The starting design was a 63-residue minibinder that lay against a PIN-like domain-containing protein from Streptomyces.

Target: MSGTPFSPEERAELTEEGKERVKKRVPPGYMDAKKDGDGAVGDFFVWEELLRAASERRSDVLFVTADAKEDWWRKEHGYNRGPRPELTAELRRRGGGRLFLLSPRQFLEVAAPILQLSLQAGSVEDIERVERIEAEPAHGGWTTAAIEALFNGLSYEGYGNRVDVIRYAAEMDGRIEASSVYDICDYDDERSLRGFTRPIKRISGNLTEQGVIPDSAVPVLTAEYENGPGRASGFRVPPLLVPLINDLADNDEH

Starting design: MDIYDKLDEEELKEIKEILKEIAKKKGPLVFVTPSGKVITFEEFLKDVATGPKGRYVIFFKRK

In silico complex, binder last:
Amino acid sequence: MSGTPFSPEERAELTEEGKERVKKRVPPGYMDAKKDGDGAVGDFFVWEELLRAASERRSDVLFVTADAKEDWWRKEHGYNRGPRPELTAELRRRGGGRLFLLSPRQFLEVAAPILQLSLQAGSVEDIERVERIEAEPAHGGWTTAAIEALFNGLSYEGYGNRVDVIRYAAEMDGRIEASSVYDICDYDDERSLRGFTRPIKRISGNLTEQGVIPDSAVPVLTAEYENGPGRASGFRVPPLLVPLINDLADNDEH
Amino acid sequence: MDIYDKLDEEELKEIKEILKEIAKKKGPLVFVTPSGKVITFEEFLKDVATGPKGRYVIFFKRK
């Protein structure tokens, strides 16, 4: 049996509170970009139910969610490190205990072995599908499969050095100095880096045309100019992509 | 090695400790949704796999 439903008056009050939280960017739910706005208030209702249930039980909470956005997660250099501290503080203030977050995949990898839970055929694949749907906004429109396709395309066309530069930049928290690009590519110091990102942009565009990434996907590598137009000082992989690229590199040994 | 995210090491350690305490209890493991509905692990997996935002809560008692 579910808990006590909200009265019509209470639902109206919570709806107004949820709208104000979205305006003030108070987590959770303020990052839902849906134009009807219903999704952001929906997250607040889930959170309020959780707060009430945890307070009634006087309990710690492990919340398993496919939502990877930073209105739930504290992010550091693109990595989800734990819950937003605002959520933990609100839970404690309402009479609950500690708050822990896991993604469904993290739950399976960490919790299921400890709890001796059995997996059914197809369940992992279905969870991966849901995580891809939620991960696309969190990773600027990219997935592991899409990055892999980009790298394969670059390598096939003889641009393996671009893959090397992208991987190195991700290892360096997203930025690579121009001097390191010359070293990685074995270029003369007089060689221009103009057009260096052009094959990346073209192959990414092919992936968009194929429906692999959305039109709004962020560029994987962009040039930076310290002192205005002219010679690039370095290149950047967006922080959103750093964990995705680093994770792919670790899996290459399959 | 982490696939996409790296939890704080201390938080991961605490999660594992709590889960080991839960694993010592006899009886079936159940999950509680935010609305208070009690579901099984199989129902949890199915709901996560079919819903756009699978969200589940496991309550621990506070000491």

The binder's third strand paired with the target strand around L62 and V64. Its second helix rested on target F100, L102, V110 and I114, its third helix met target F107 and L108, and its N-terminal segment reached target Y79 and R81. All structures and binding effects described here were computed by a prediction model, not measured in a laboratory.

## Design 1: E9Y and F59Y

This pair was predicted to improve binding and became the working design. Binder position 9 had no lasting target contact before or after. Y59, in the third strand, kept the phenylalanine's packing against target A53, A54, R57 and V61, while elsewhere binder E11 gained a salt bridge to target R74. The contacts did not reveal which replacement helped.

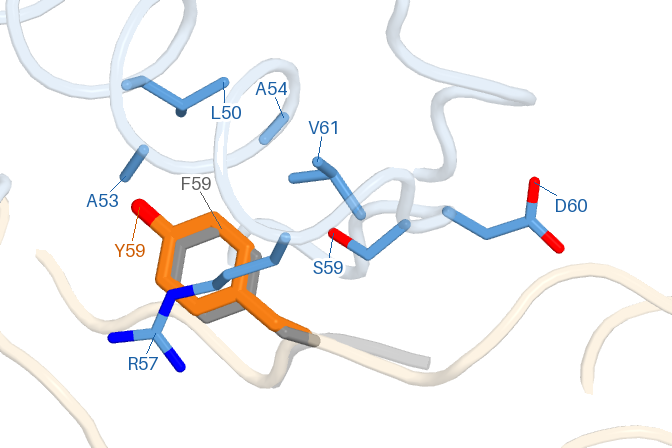
F59Y beside target A53, A54, R57 and V61, with the old side chain gray, the new one orange and target residues blue. Dashes in these pictures mark polar contacts in a single prediction; the text counts only contacts that most of the models share.

## Design 2: I15F and E17R

The design underperformed in silico and was dropped. In the second helix, F15 added target L62 and V110 to the isoleucine's partners, F100 and L102, but the binder shifted and its I22 left target L115. R17 brought a positive charge near target R98, where glutamate had made no regular contact. Either crowding or repulsion could have been responsible.

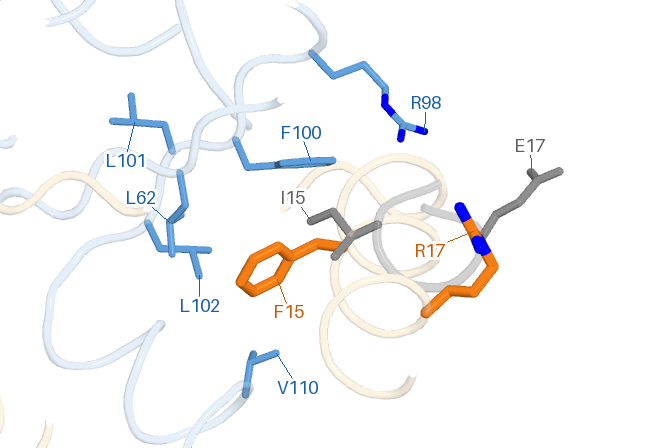
I15F and E17R with target L62, R98, F100, L102 and V110.

## Design 3: L7S and K61R

Together these were expected to reduce affinity sharply. Binder L7, in the loop after the first helix, had packed against target W73 and Q106. The small, polar serine touched R81 instead, and neighboring binder K6 lost target Y79 and R81. Binder position 61 scarcely met the target with either residue, so losing the leucine seemed the likelier cause.

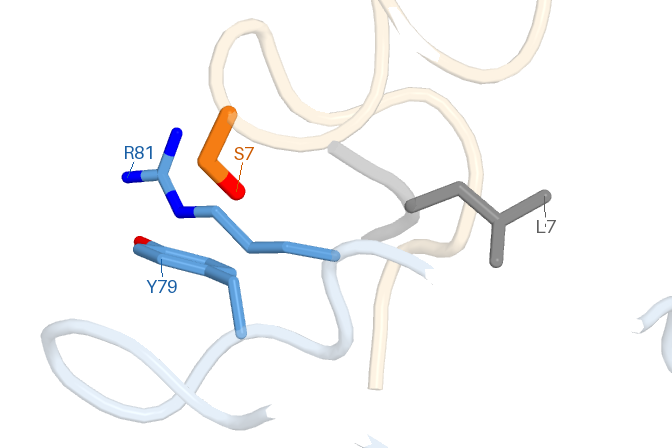
L7S near target Y79 and R81, with the old binder overlaid on the new pose.

## Design 4: K20R and Y59Q

By the score, this design was far inferior. R20 leaned on target I114 as the lysine had. Q59, however, kept only R57 of the tyrosine's target partners, giving up A53, A54 and V61. That largely nonpolar patch probably suited a broad ring better than a flexible amide.

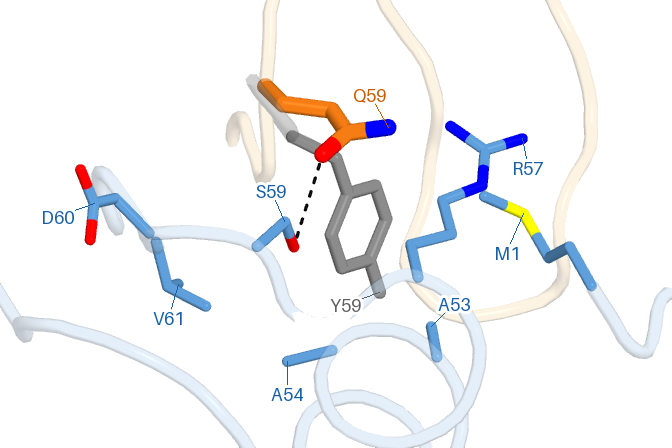
Y59Q with target A53, A54, R57 and V61.

## Design 5: V30T and F60L

These replacements were predicted to boost binding, and both entered the working design. Position 30, in the binder's first strand, stayed clear of the target. L60 kept the backbone hydrogen bond to target D60 but shed the phenylalanine's packing on D60, V61, L62 and F100. Binder R62 gained a backbone bond to target R58, so a smaller side chain may have let the strand end settle, although T30 could also have contributed.

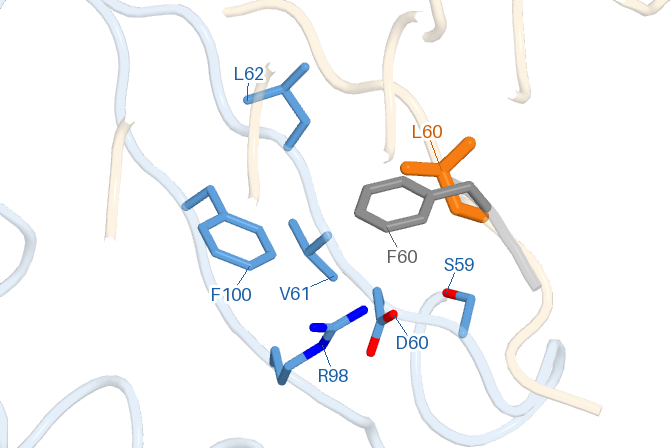
F60L with target D60, V61, L62 and F100.

## Design 6: L29I and S35M

Predicted binding was impaired. Binder L29, in a loop, had covered target F107, L115 and L117, whereas isoleucine reached only L115. Binder S35 had only grazed the target, and methionine found no stable partner. Branching closer to the backbone may have fitted the hydrophobic patch at position 29 less well.

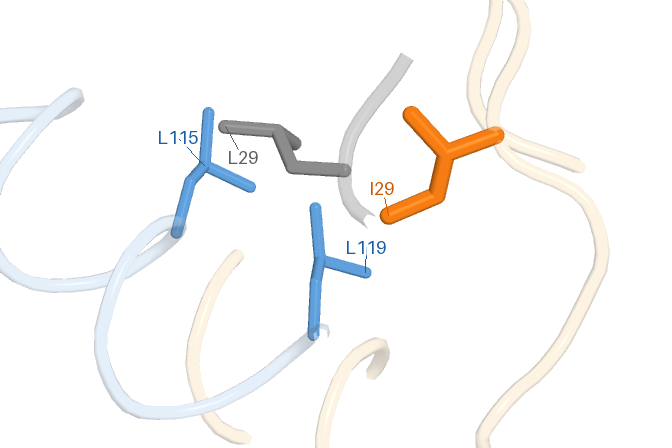
L29I near target L115 and L119, with the old binder overlaid on the new pose.

## Design 7: F31I and Y59F

This combination was inferior to the working design by the score. Binder F31 had packed against target F107, a contact isoleucine did not maintain. The pose moved, and binder L29 lost target F107 and L117. Since F59 retained most of the tyrosine's contacts, the missing ring at 31 was a plausible cause, though the reversion at 59 could have shared the cost.

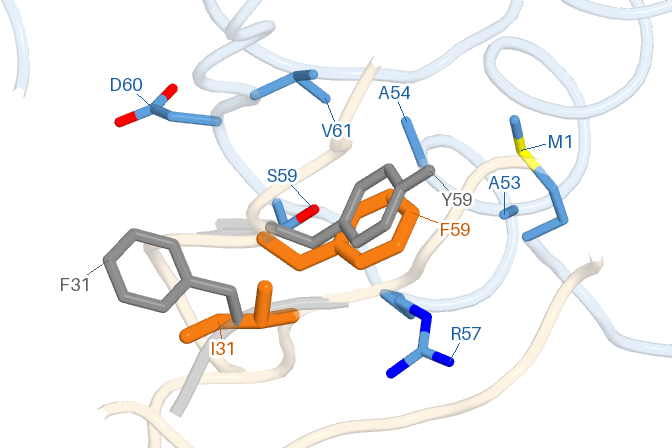
Y59F and F31I with target A53, A54, R57 and V61, the old binder overlaid on the new pose.

## Design 8: Y4F and K6F

The two first-helix replacements were predicted to diminish binding. Neither ring at position 4 engaged the target. Binder K6 had lain against target Y79 and made a backbone hydrogen bond with R81; F6 exchanged these for a backbone bond with target Q106. The rigid ring apparently could not substitute for lysine's long, flexible chain.

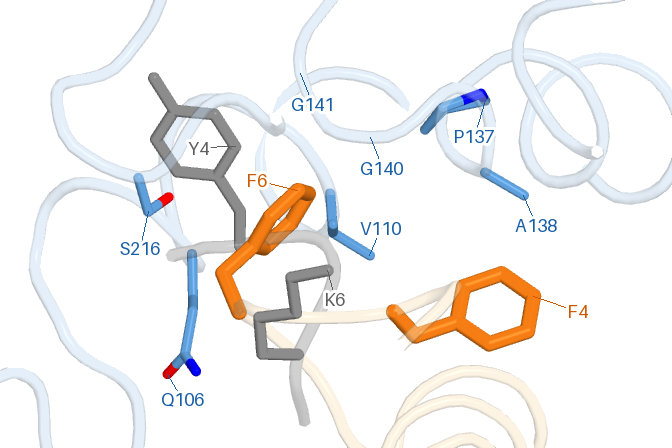
K6F and Y4F with target Q106 and V110, the old binder overlaid on the new pose.

## Design 9: D8N and I58V

The pair underperformed in silico, with a displaced pose. Binder D8 had formed a salt bridge with target R74 and a backbone bond with R81, and neutral asparagine kept neither. V58 preserved strand pairing with target L62 but, one carbon shorter than isoleucine, no longer reached F107. Either loss could have mattered.

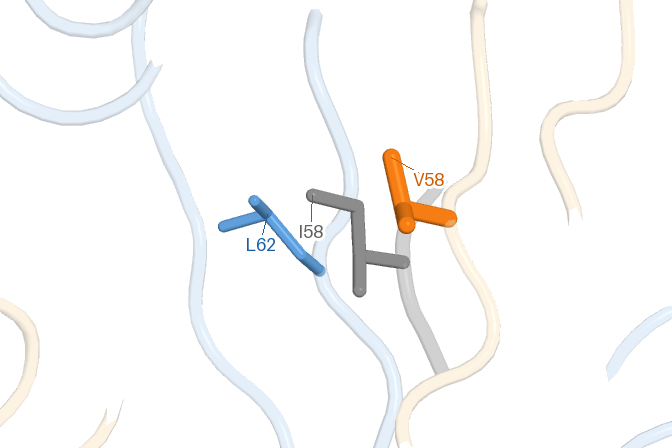
I58V beside target L62, with the old binder overlaid on the new pose.

## Design 10: L7E and R62P

Affinity was expected to fall with these replacements. E7 put a charge where leucine had packed on target W73 and Q106, and held no contact. P62, lacking an amide hydrogen, lost the arginine's backbone bond to target R58 and rested on D60 instead. The binder shifted, and its K6 and D8 lost their bonds to target R81, so both ends of the chain were disturbed.

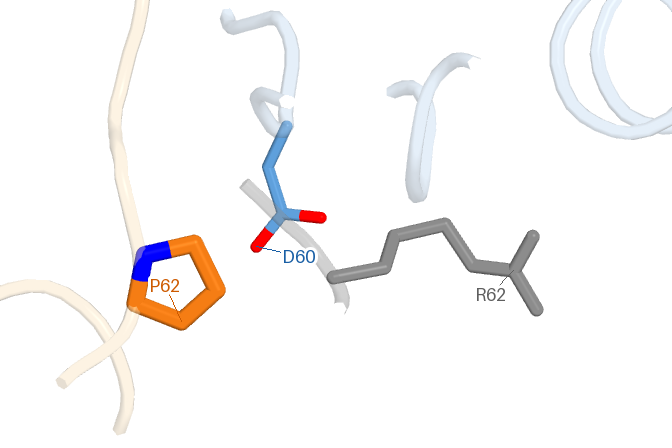
R62P beside target D60, with the old binder overlaid on the new pose.

## Design 11: K16R and R55G

Predicted binding was essentially unchanged, and the working design stayed as it was. R16 kept the lysine's contact with target I114 but not V110. Glycine at 55, just before the third strand, removed salt bridges to target D43 and D67 and most of the packing on F63. Those bridges may have been worth little, as is common for solvent-exposed charge pairs, unless R16 offset their loss.

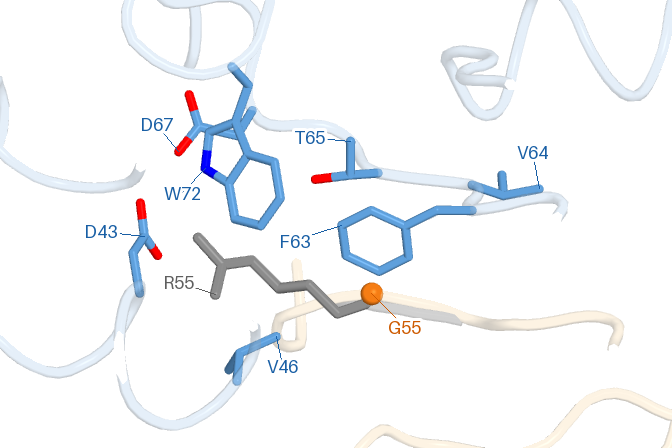
R55G with target D43, F63 and D67.

## Design 12: M1H and I3A

This design outperformed the working design in silico and replaced it. Binder M1 had been free of the target, and I3 had only brushed target Q106. Now A3 packed on Q106, binder D2 hydrogen-bonded to it, and H1, D2 and A3 made backbone hydrogen bonds to target E109. The small alanine may have let the N-terminus approach more closely, but its effect was not separated from the histidine's.

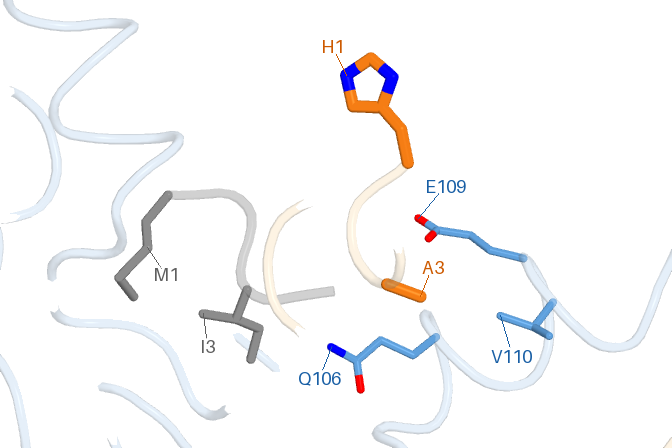
I3A and M1H with target Q106, E109 and V110, the old binder overlaid on the new pose.

## Design 13: I15F and K61P

A large loss of affinity was predicted. F15 again widened its contacts, adding target L62 and A111, while binder D2 and A3 lost their bonds to target E109. Binder K61 had only skimmed the target and proline made no contact, but proline may have distorted the pairing strand. Both designs containing F15 lost ground, although neither tested it alone.

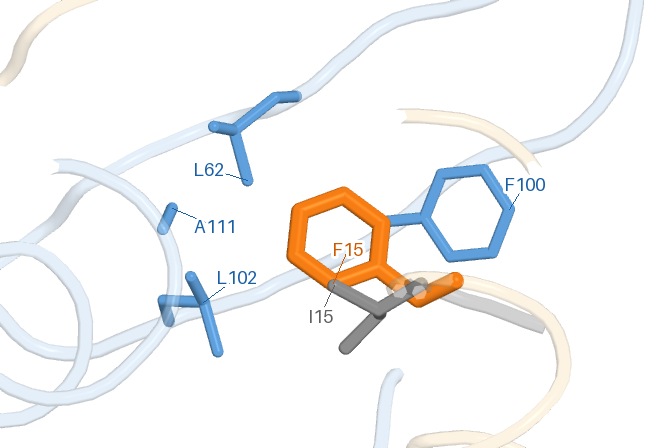
I15F with target L62, F100, L102 and A111, the old binder overlaid on the new pose.

## Design 14: F41Y and V57A

These replacements were predicted to impair binding severely. In the third helix, Y41 kept the phenylalanine's packing on target L108 and L117, added F107 and hydrogen-bonded to the backbone of S118. A57 barely reached target F63, against which valine had packed, and binder D2 lost its bonds to the target. Alanine is a poorer strand former than valine, which may have outweighed the tyrosine's new contacts, if those helped at all.

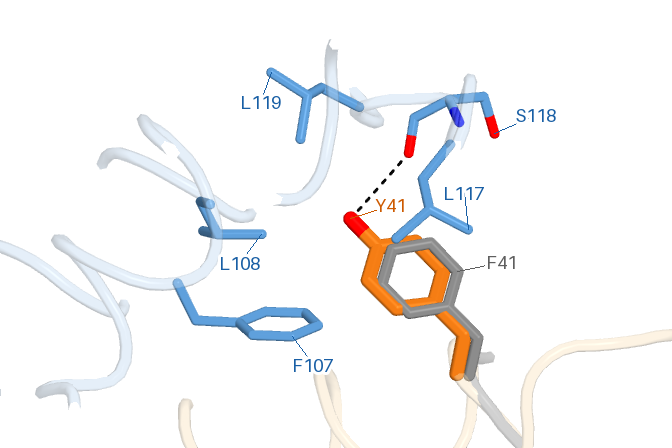
F41Y with target F107, L108, L117 and S118.

## Design 15: D8N and P34A

The design fell far behind in silico. N8 lost the aspartate's backbone bond and packing with target R81, and A34 lost the proline's contact with target V46. The pose shifted, and binder A3 left target Q106. A shift had also accompanied D8N in design 9, suggesting that aspartate helped position this loop, though removing a rigid proline may have added to the damage.

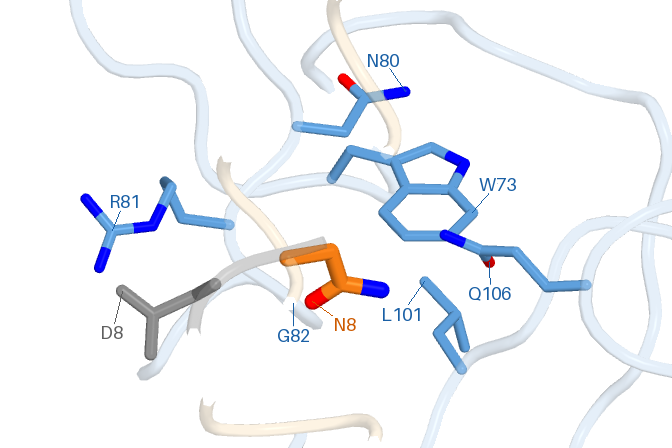
D8N with target W73, N80, R81 and Q106, the old binder overlaid on the new pose.

## The final design

Design 12 was the best overall, carrying M1H, I3A, E9Y, V30T, F59Y and F60L. It was far superior to the start by the score, and its interface was predicted with confidence.

Final design: HDAYDKLDYEELKEIKEILKEIAKKKGPLTFVTPSGKVITFEEFLKDVATGPKGRYVIYLKRK

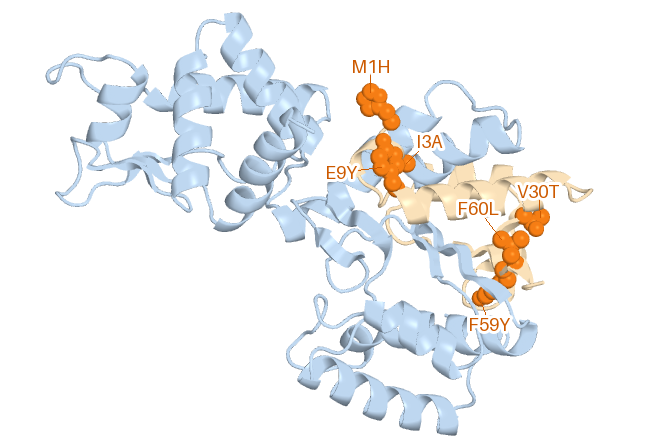
The final complex, with the target pale blue, the binder pale orange and side chains that differ from the start as orange spheres.

## What the predictions favored

Because replacements came in pairs, each preference remained an inference. The predictions favored a binder strand paired with target R58 to V64, with valine at 57, isoleucine at 58, an aromatic ring at 59 and leucine at 60. They favored hydrophobic cover for the target surface from F100 to L117, supplied by binder I15, L19, L29, F31 and F41. Near the N-terminus, they favored H1 with a small residue at 3 beside target Q106 and E109, leucine at 7 against target W73, and K6 and D8 beside target R81. The salt bridges of binder R55 appeared dispensable.

The changes to avoid, on these predictions, were polar residues at binder position 7, asparagine at 8, glutamine at 59, extra bulk at 15, shorter side chains at 31, 57 or 58, and proline at the end of the pairing strand.